# Reading a nanobody interface on a monooxygenase

The target is an antibiotic biosynthesis monooxygenase from Terriglobia, possibly one domain of the full protein. Its site is a β-strand and the helices nearby, which a nanobody approaches with its CDR2 and CDR3 loops.

Target sequence: MYGLIAKLTAVSGLRDELIKILEEGTRNMPGCRSYIVAKDAAEVNVVWVTEIWDSEASHQASLSLPAVKDAVGQAKPLVAGFERVAVTNPVGGVGFPSSD

Starting nanobody: QVQLVESGGGSVQAGGSLRLSCVASGDISSIGTMGWFRQAPGKEREGVAALILEIDLAYYADSVKGRFTVSLDNAKNTVYLQMNSLKPEDTALYYCAALNPTRISIKLTPTYDYWGQGTQVTVSA

Here is the predicted structure of the unmutated complex.
Amino acid sequence: MYGLIAKLTAVSGLRDELIKILEEGTRNMPGCRSYIVAKDAAEVNVVWVTEIWDSEASHQASLSLPAVKDAVGQAKPLVAGFERVAVTNPVGGVGFPSSD
Amino acid sequence: QVQLVESGGGSVQAGGSLRLSCVASGDISSIGTMGWFRQAPGKEREGVAALILEIDLAYYADSVKGRFTVSLDNAKNTVYLQMNSLKPEDTALYYCAALNPTRISIKLTPTYDYWGQGTQVTVSA
Repeated sequence: MYGLIAKLTAVSGLRDELIKILEEGTRNMPGCRSYIVAKDAAEVNVVWVTEIWDSEASHQASLSLPAVKDAVGQAKPLVAGFERVAVTNPVGGVGFPSSD
Repeated sequence: QVQLVESGGGSVQAGGSLRLSCVASGDISSIGTMGWFRQAPGKEREGVAALILEIDLAYYADSVKGRFTVSLDNAKNTVYLQMNSLKPEDTALYYCAALNPTRISIKLTPTYDYWGQGTQVTVSA
């Protein structure tokens, strides 16, 4: 499995709008097992996204999906910072997603 | 390995424009972010712009925001830096840099994995 952990910084005051775009644009992504969007507990403009994919290839393919491309386009003006904090190989845990 | 080659530097009067090019070759799949950096004489190297290739997301230093634009030509494996409304303080050696996809960031810190040789930009008053 292929895991991604990203930190996004929204333009001041636009975090909730950014979250909405991220949630709506990622509903149907083949090979995505988990896509969790979270608010940072301390920094009001920071959003965390934690992803689990069947493979790196399934994640790469998702970037060509029309809904994802639309979401990325809508999100760009709302993003003041982006960092991929880690790439991981998820192995298990409580709440670990099963395959479809 | 990735090779980065800058071009398009030169001399221009204040208010003018230049377009820098960075051609990438070698293992192109090893590139996730392209960055532009600059170093003026007697100063530390500073970040100018960054572009996350897979989502075409750009970030700019405050000193160049609104004047500089970064873009990608996938067919030529080339990233451009369009520099408009140039000022004498933009005079520097400009470097192209790249990050591996596992370290994608729009942070303008000088920790990039691959670096070009640089191209000189001189802006006269």

Structures and outcomes here are all computed, with each change judged from a predicted complex rather than an experiment. Numbering runs sequentially along each chain, without an antibody scheme. Every trial edits the incumbent, the best nanobody so far.

At the start, the binder's CDR3 pairs backbone to backbone with target F82 and R84, while its CDR2 reaches target L63, V72, K76 and F82.

## CDR2 and the strand beside it

Is binding preserved, improved or reduced by I to V at position 52, E to D at 54 and I to F at 104? Reduced, in the prediction. Binder I52 and I104 originally lie against target F82, and E54 forms a salt bridge with target R84. The variant cannot be placed reliably, so its contacts offer no explanation.

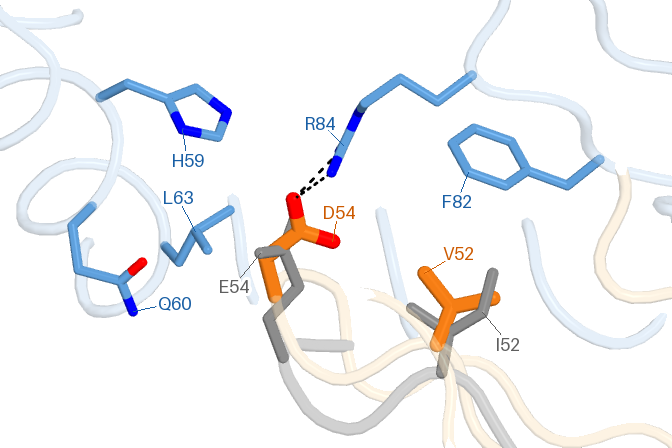
E to D at 54 and I to V at 52 near target L63, F82 and R84, with old side chains gray, new ones orange and target residues blue. Only one of the repeated predictions is pictured each time, with dashes for its possible hydrogen bonds; the description keeps to bonds found in a majority of the models.

Would a variant with Y to L at position 59, T to V at 102, I to Y at 104 and I to E at 106 beat the incumbent? Probably not; it is predicted to fall far short, with no dependable pose. Binder I106 rests on target G81 and F82, where a charge may be costly.

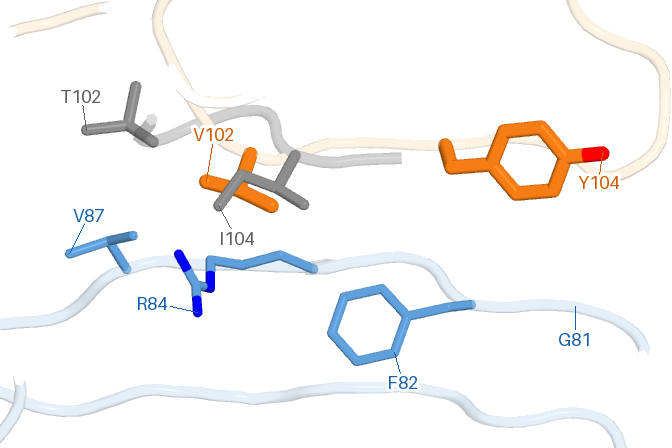
I to Y at 104 and T to V at 102, overlaid on the earlier pose near target F82, R84 and V87.

Up, down or flat: where does binding go with I to V at position 55 and L to E at 57? Sharply down, as modelled, and the pose is uncertain. The original side chains cover target V72, K76 and F82; shrinking one and charging the other plausibly spoils that hydrophobic cover.

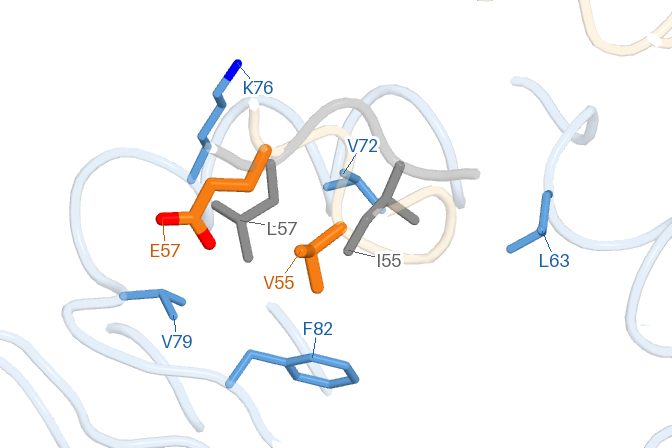
I to V at 55 and L to E at 57 near target V72, K76 and F82.

D to Y at position 56 and Y to F at 59 would impair recognition: true? True, by prediction. Tyrosine cannot reproduce binder D56's salt bridge with target K76, and Y59, beside target A80, loses its hydroxyl. Without a trustworthy pose, neither can be blamed.

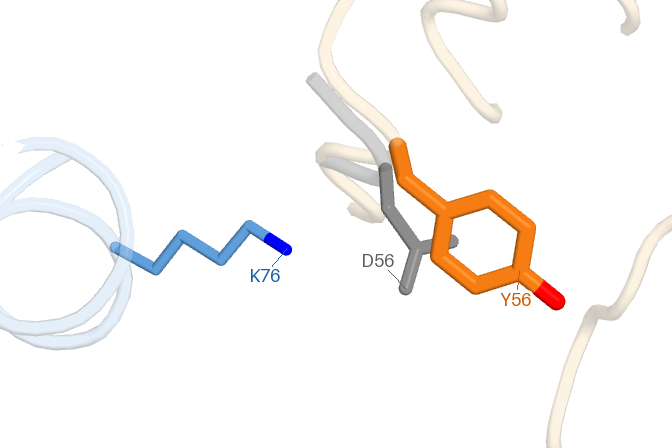
D to Y at 56 beside target K76.

Do I to V at position 55 and S to L at 105 preserve, improve or reduce binding? They are predicted to reduce it. Binder I55 sits against target V72, while S105 only grazes target F82 and E83. The variant's placement is too uncertain to show why.

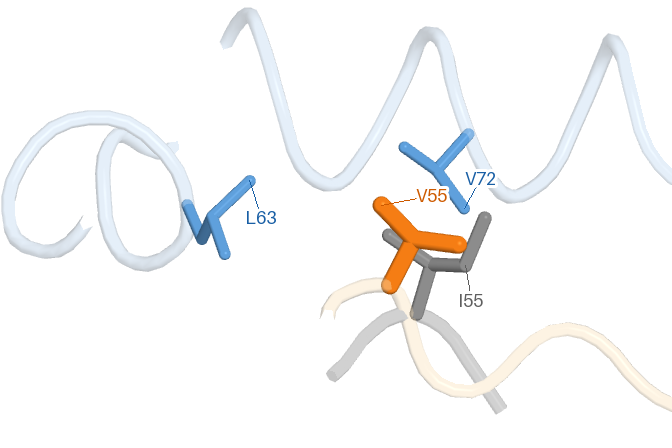
I to V at 55 near target L63 and V72.

## CDR3 along the strand

If built, would D to E at position 56, P to K at 101, T to L at 102 and I to F at 104 outdo the incumbent? Most likely, yes, by a large predicted margin, and this becomes the incumbent. Binder K101 trades proline's backbone hydrogen bond to target R84 for a salt bridge with target E56. L102 and F104 keep their predecessors' contacts, perhaps covering target V87, F82 and R84 more fully, and S105 now meets target E83. The binder's own E56 keeps a backbone hydrogen bond to target K76 but loses the salt bridge. The four edits share the credit.

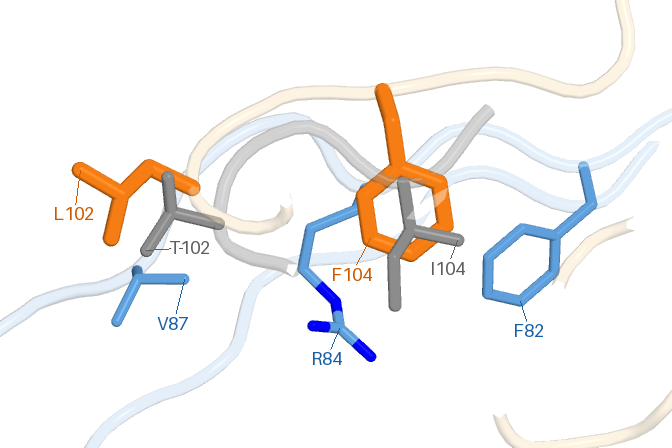
I to F at 104 and T to L at 102 near target F82, R84 and V87.

Which way does binding move with E to D at position 54, I to T at 106 and L to F at 108? Down, in the model. Binder D54 keeps its contacts and F108 stays off the target, but T106 shifts toward target E83. Both backbone pairings, with target F82 and R84, disappear, a likely cause.

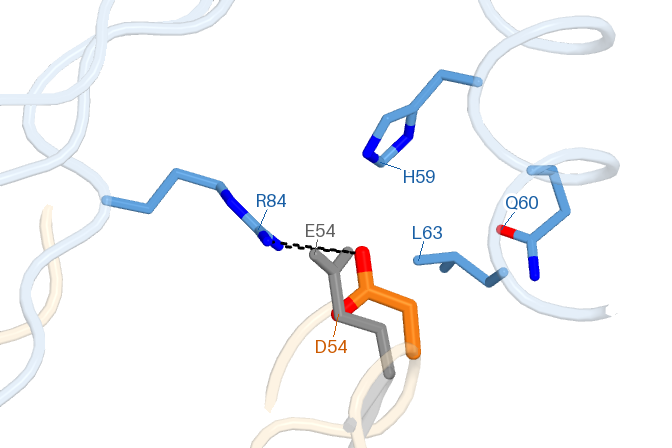
E to D at 54 near target H59, L63 and R84.

Is it true that I to P at position 52, L to Y at 57 and I to W at 106 would impair recognition? Yes, severely, the prediction says. The original residues touch target F82, K76 and G81, respectively. No reliable pose emerges, though proline could distort CDR2 and the rings could crowd the site.

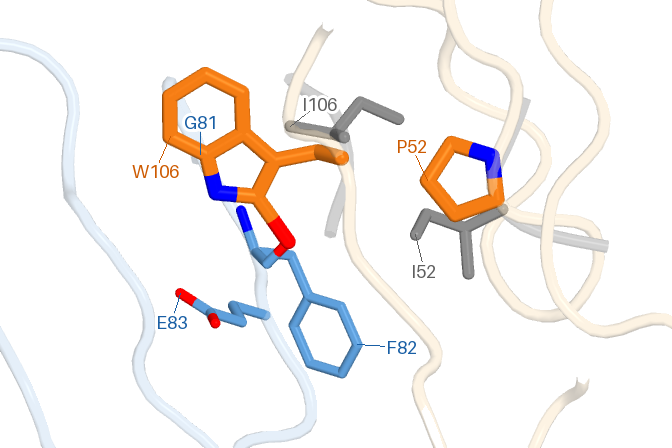
I to W at 106 and I to P at 52 near target G81, F82 and E83.

Is binding kept, improved or reduced after E to Q at position 54, K to L at 101, L to I at 102 and R to I at 103? Greatly reduced, as computed, with the pose unresolved. Neutral residues at 54 and 101 cannot form the salt bridges to target R84 and E56, which may explain it.

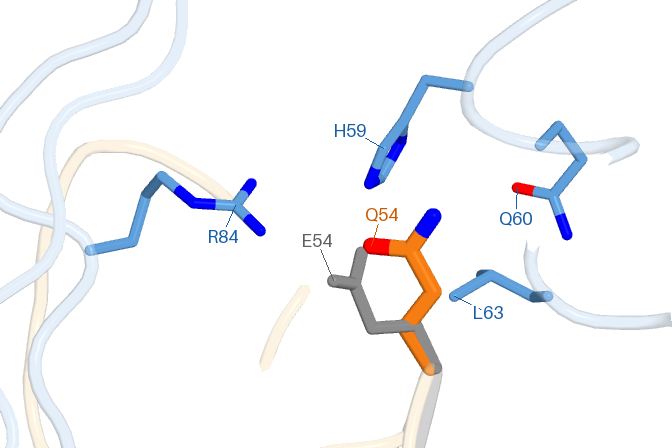
E to Q at 54, overlaid on the earlier pose near target L63 and R84.

Would E to W at position 54 and F to W at 104 overtake the incumbent? Probably not; predicted binding falls far behind. Both binder positions adjoin target R84, so two tryptophans may crowd it while forfeiting a salt bridge, though no firm pose confirms this.

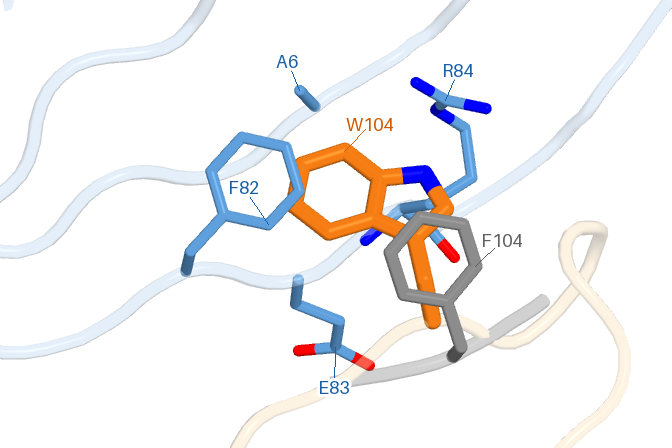
F to W at 104, overlaid on the earlier pose near target F82 and R84.

## Around target F82

Up, down or flat for I to V at position 52 and P to V at 110? Up, by prediction, and both edits carry forward. Binder V52 still touches target F82, now joined by I55 and L57, while position 110 stays off the target. CDR2 may be settling more closely around the ring.

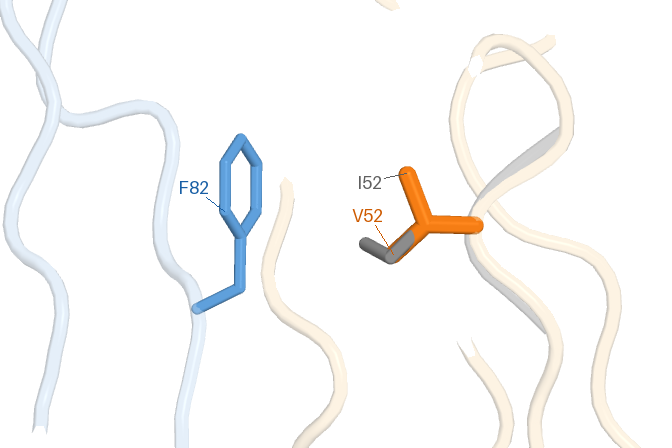
I to V at 52 beside target F82.

Would L to R at position 102, I to T at 106 and T to K at 111 impair recognition? They would, as modelled. Binder T106 gives up target G81 but adds a hydrogen bond to target F82's backbone, and K111 makes no lasting contact. R102 still meets target V87, perhaps a poor neighbor for a charge.

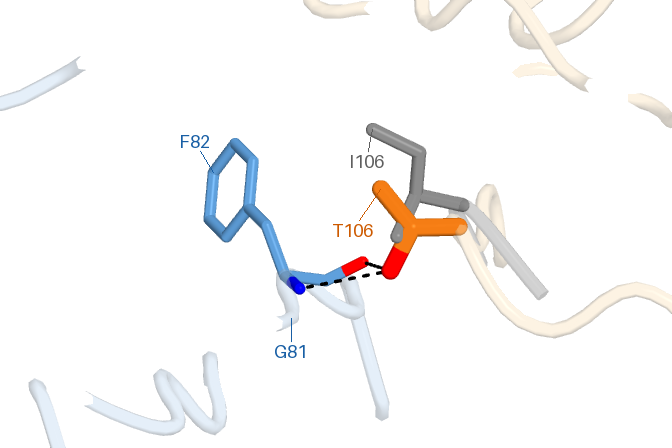
I to T at 106 near target G81 and F82.

Do I to V at position 55, L to Y at 102 and F to V at 104 preserve, improve or reduce binding? They greatly reduce predicted binding. Binder Y102 gains a hydrogen bond to target E56, but V55 loses target F82. V104 keeps its contacts with a smaller side chain, so thinner packing may be responsible.

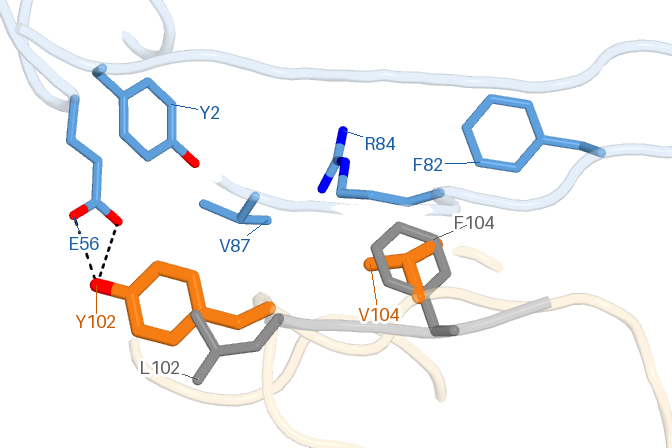
F to V at 104 and L to Y at 102 near target E56, F82, R84 and V87.

Would I to T at position 106, L to F at 108 and T to K at 111 beat the incumbent? Most likely, yes; predicted binding improves, making this the incumbent. Binder T106 keeps its backbone pairing with target F82 and adds the side-chain hydrogen bond, although V52 and I55 leave that ring. F108 and K111 make no sustained contact. The earlier trial with T106 and K111 had R102 and lacked F108, so one or both of those differences matter.

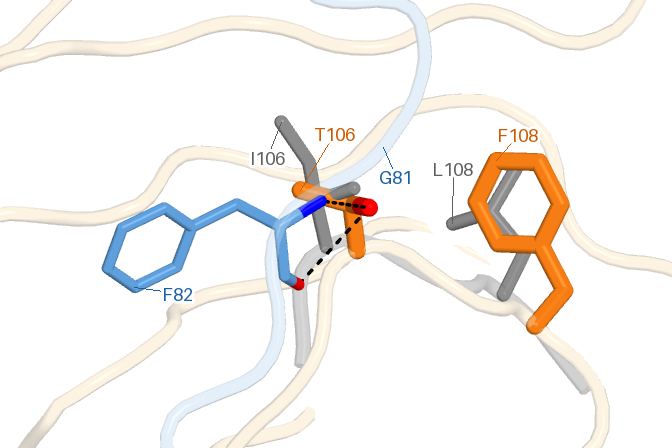
I to T at 106 and L to F at 108, with target G81 and F82.

## The rim and the supporting loops

Does binding go up, down or stay flat with S to D at position 29, E to D at 54 and L to Q at 99? Up, as computed, and all three are kept. Binder D54 retains target L63 and the R84 salt bridge, while D29 and Q99 stay off the target. K101 gains a backbone hydrogen bond to target R84. Binder K107 loses its bridge to target E83 but escapes the like charge of target K7. Since D54 also appears in losing trials, context seems to matter.

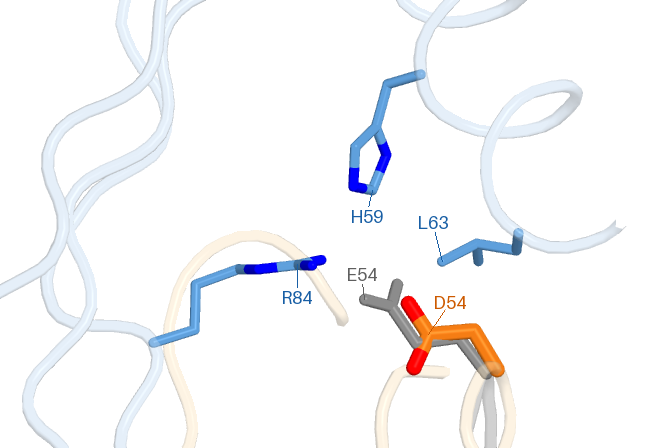
E to D at 54 near target H59, L63 and R84.

L to Y at position 57 and S to Y at 105 would impair recognition: true? True, and the predicted loss is large. Binder Y57 leaves target K76 to hydrogen-bond with the backbone of target V79, A80 and G81, while Y105 leaves target E83. The pose shifts, and binder residues 101 to 103 lose contacts with target R84, V87 and V85, apparently outweighing the new bonds.

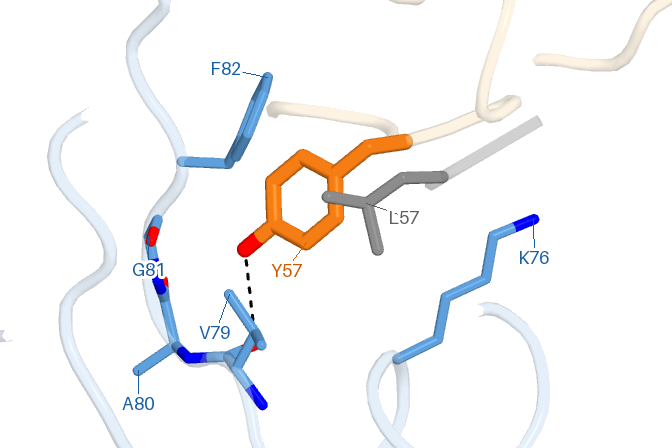
L to Y at 57 near target K76, V79, A80, G81 and F82.

Is binding preserved, improved or reduced by I to T at position 28, M to V at 34 and T to N at 109? Roughly preserved, in the prediction, so the incumbent stays. None of these positions holds the target before or after, and binder K107's restored bridge to target E83 brings no evident gain.

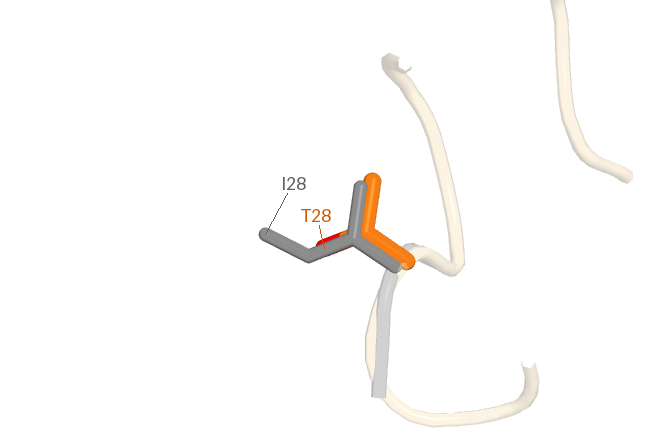
I to T at 28, with no target residue close enough to draw.

Would E to N at position 56, R to S at 103 and F to S at 104 surpass the incumbent? Probably not; modelled binding falls far short. Binder N56 keeps the backbone bond to target K76, but S103 loses arginine's hydrogen bond to target V85's backbone. S104 still pairs with target R84 yet packs against nothing, suggesting that backbone pairing needs side-chain support.

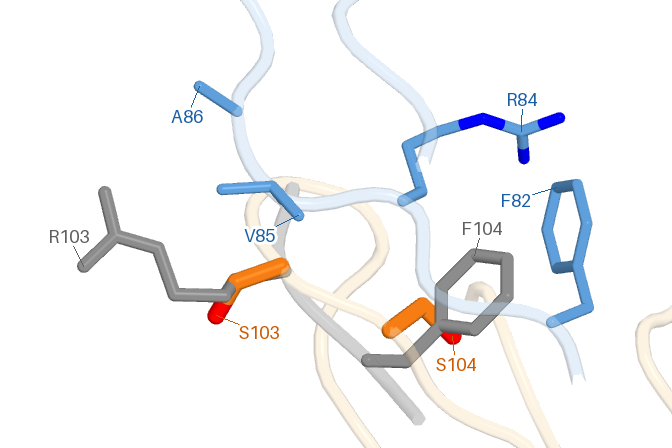
F to S at 104 and R to S at 103 near target F82, R84 and V85.

Up, down or flat with L to I at position 102, F to I at 104 and K to E at 107? Down, by prediction. Binder I104 keeps phenylalanine's contacts and position 107 still only brushes target E83. But I102 slips from target V87 and K101 loses its bond to target R84, plausibly loosening this end of CDR3.

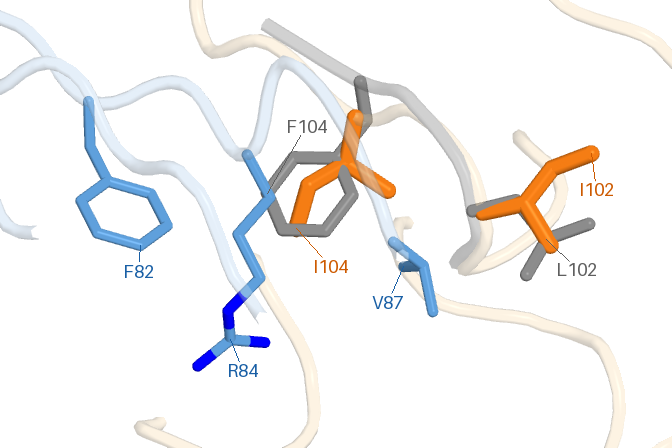
F to I at 104 and L to I at 102 near target F82, R84 and V87.

## What this target wants

The best design overall is the incumbent completed by D29, D54 and Q99. Its interface is confidently modelled, and its predicted binding is far better than at the start.

Its sequence: QVQLVESGGGSVQAGGSLRLSCVASGDIDSIGTMGWFRQAPGKEREGVAALVLDIELAYYADSVKGRFTVSLDNAKNTVYLQMNSLKPEDTALYYCAAQNKLRFSTKFTVKYDYWGQGTQVTVSA

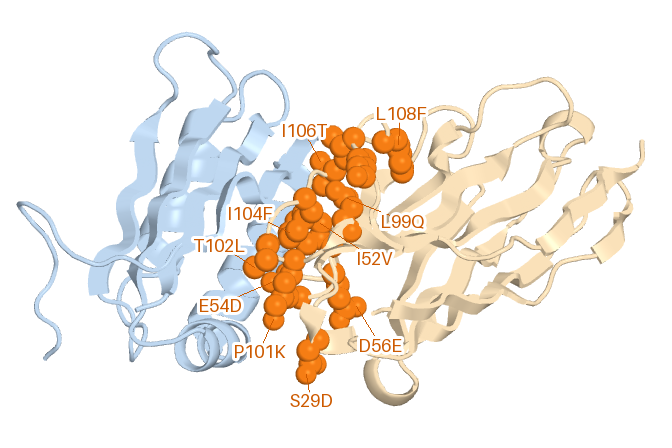
The whole final complex, with the target pale blue, the binder pale orange and side chains changed from the start as orange spheres.

The predictions favor a CDR3 paired with the target strand, through the backbones of binder 104 and 106 to target R84 and F82. They favor phenylalanine at 104 over those same residues, leucine at 102 against target V87, and threonine at 106 where it can hydrogen-bond to the strand. Lysine at 101 reaches target E56, and arginine at 103 binds target V85's backbone.

In CDR2, they favor an acid at 54 facing target R84, isoleucine at 55 with a backbone bond to target K76, and leucine at 57 across target K76 and F82.

They disfavor variants that lose the charges at 54 and 101, shrink 55 or 104, put tyrosine or glutamate at 57, or bring tryptophan to 54, 104 or 106. Because every trial combines edits, these preferences are inferences from combinations.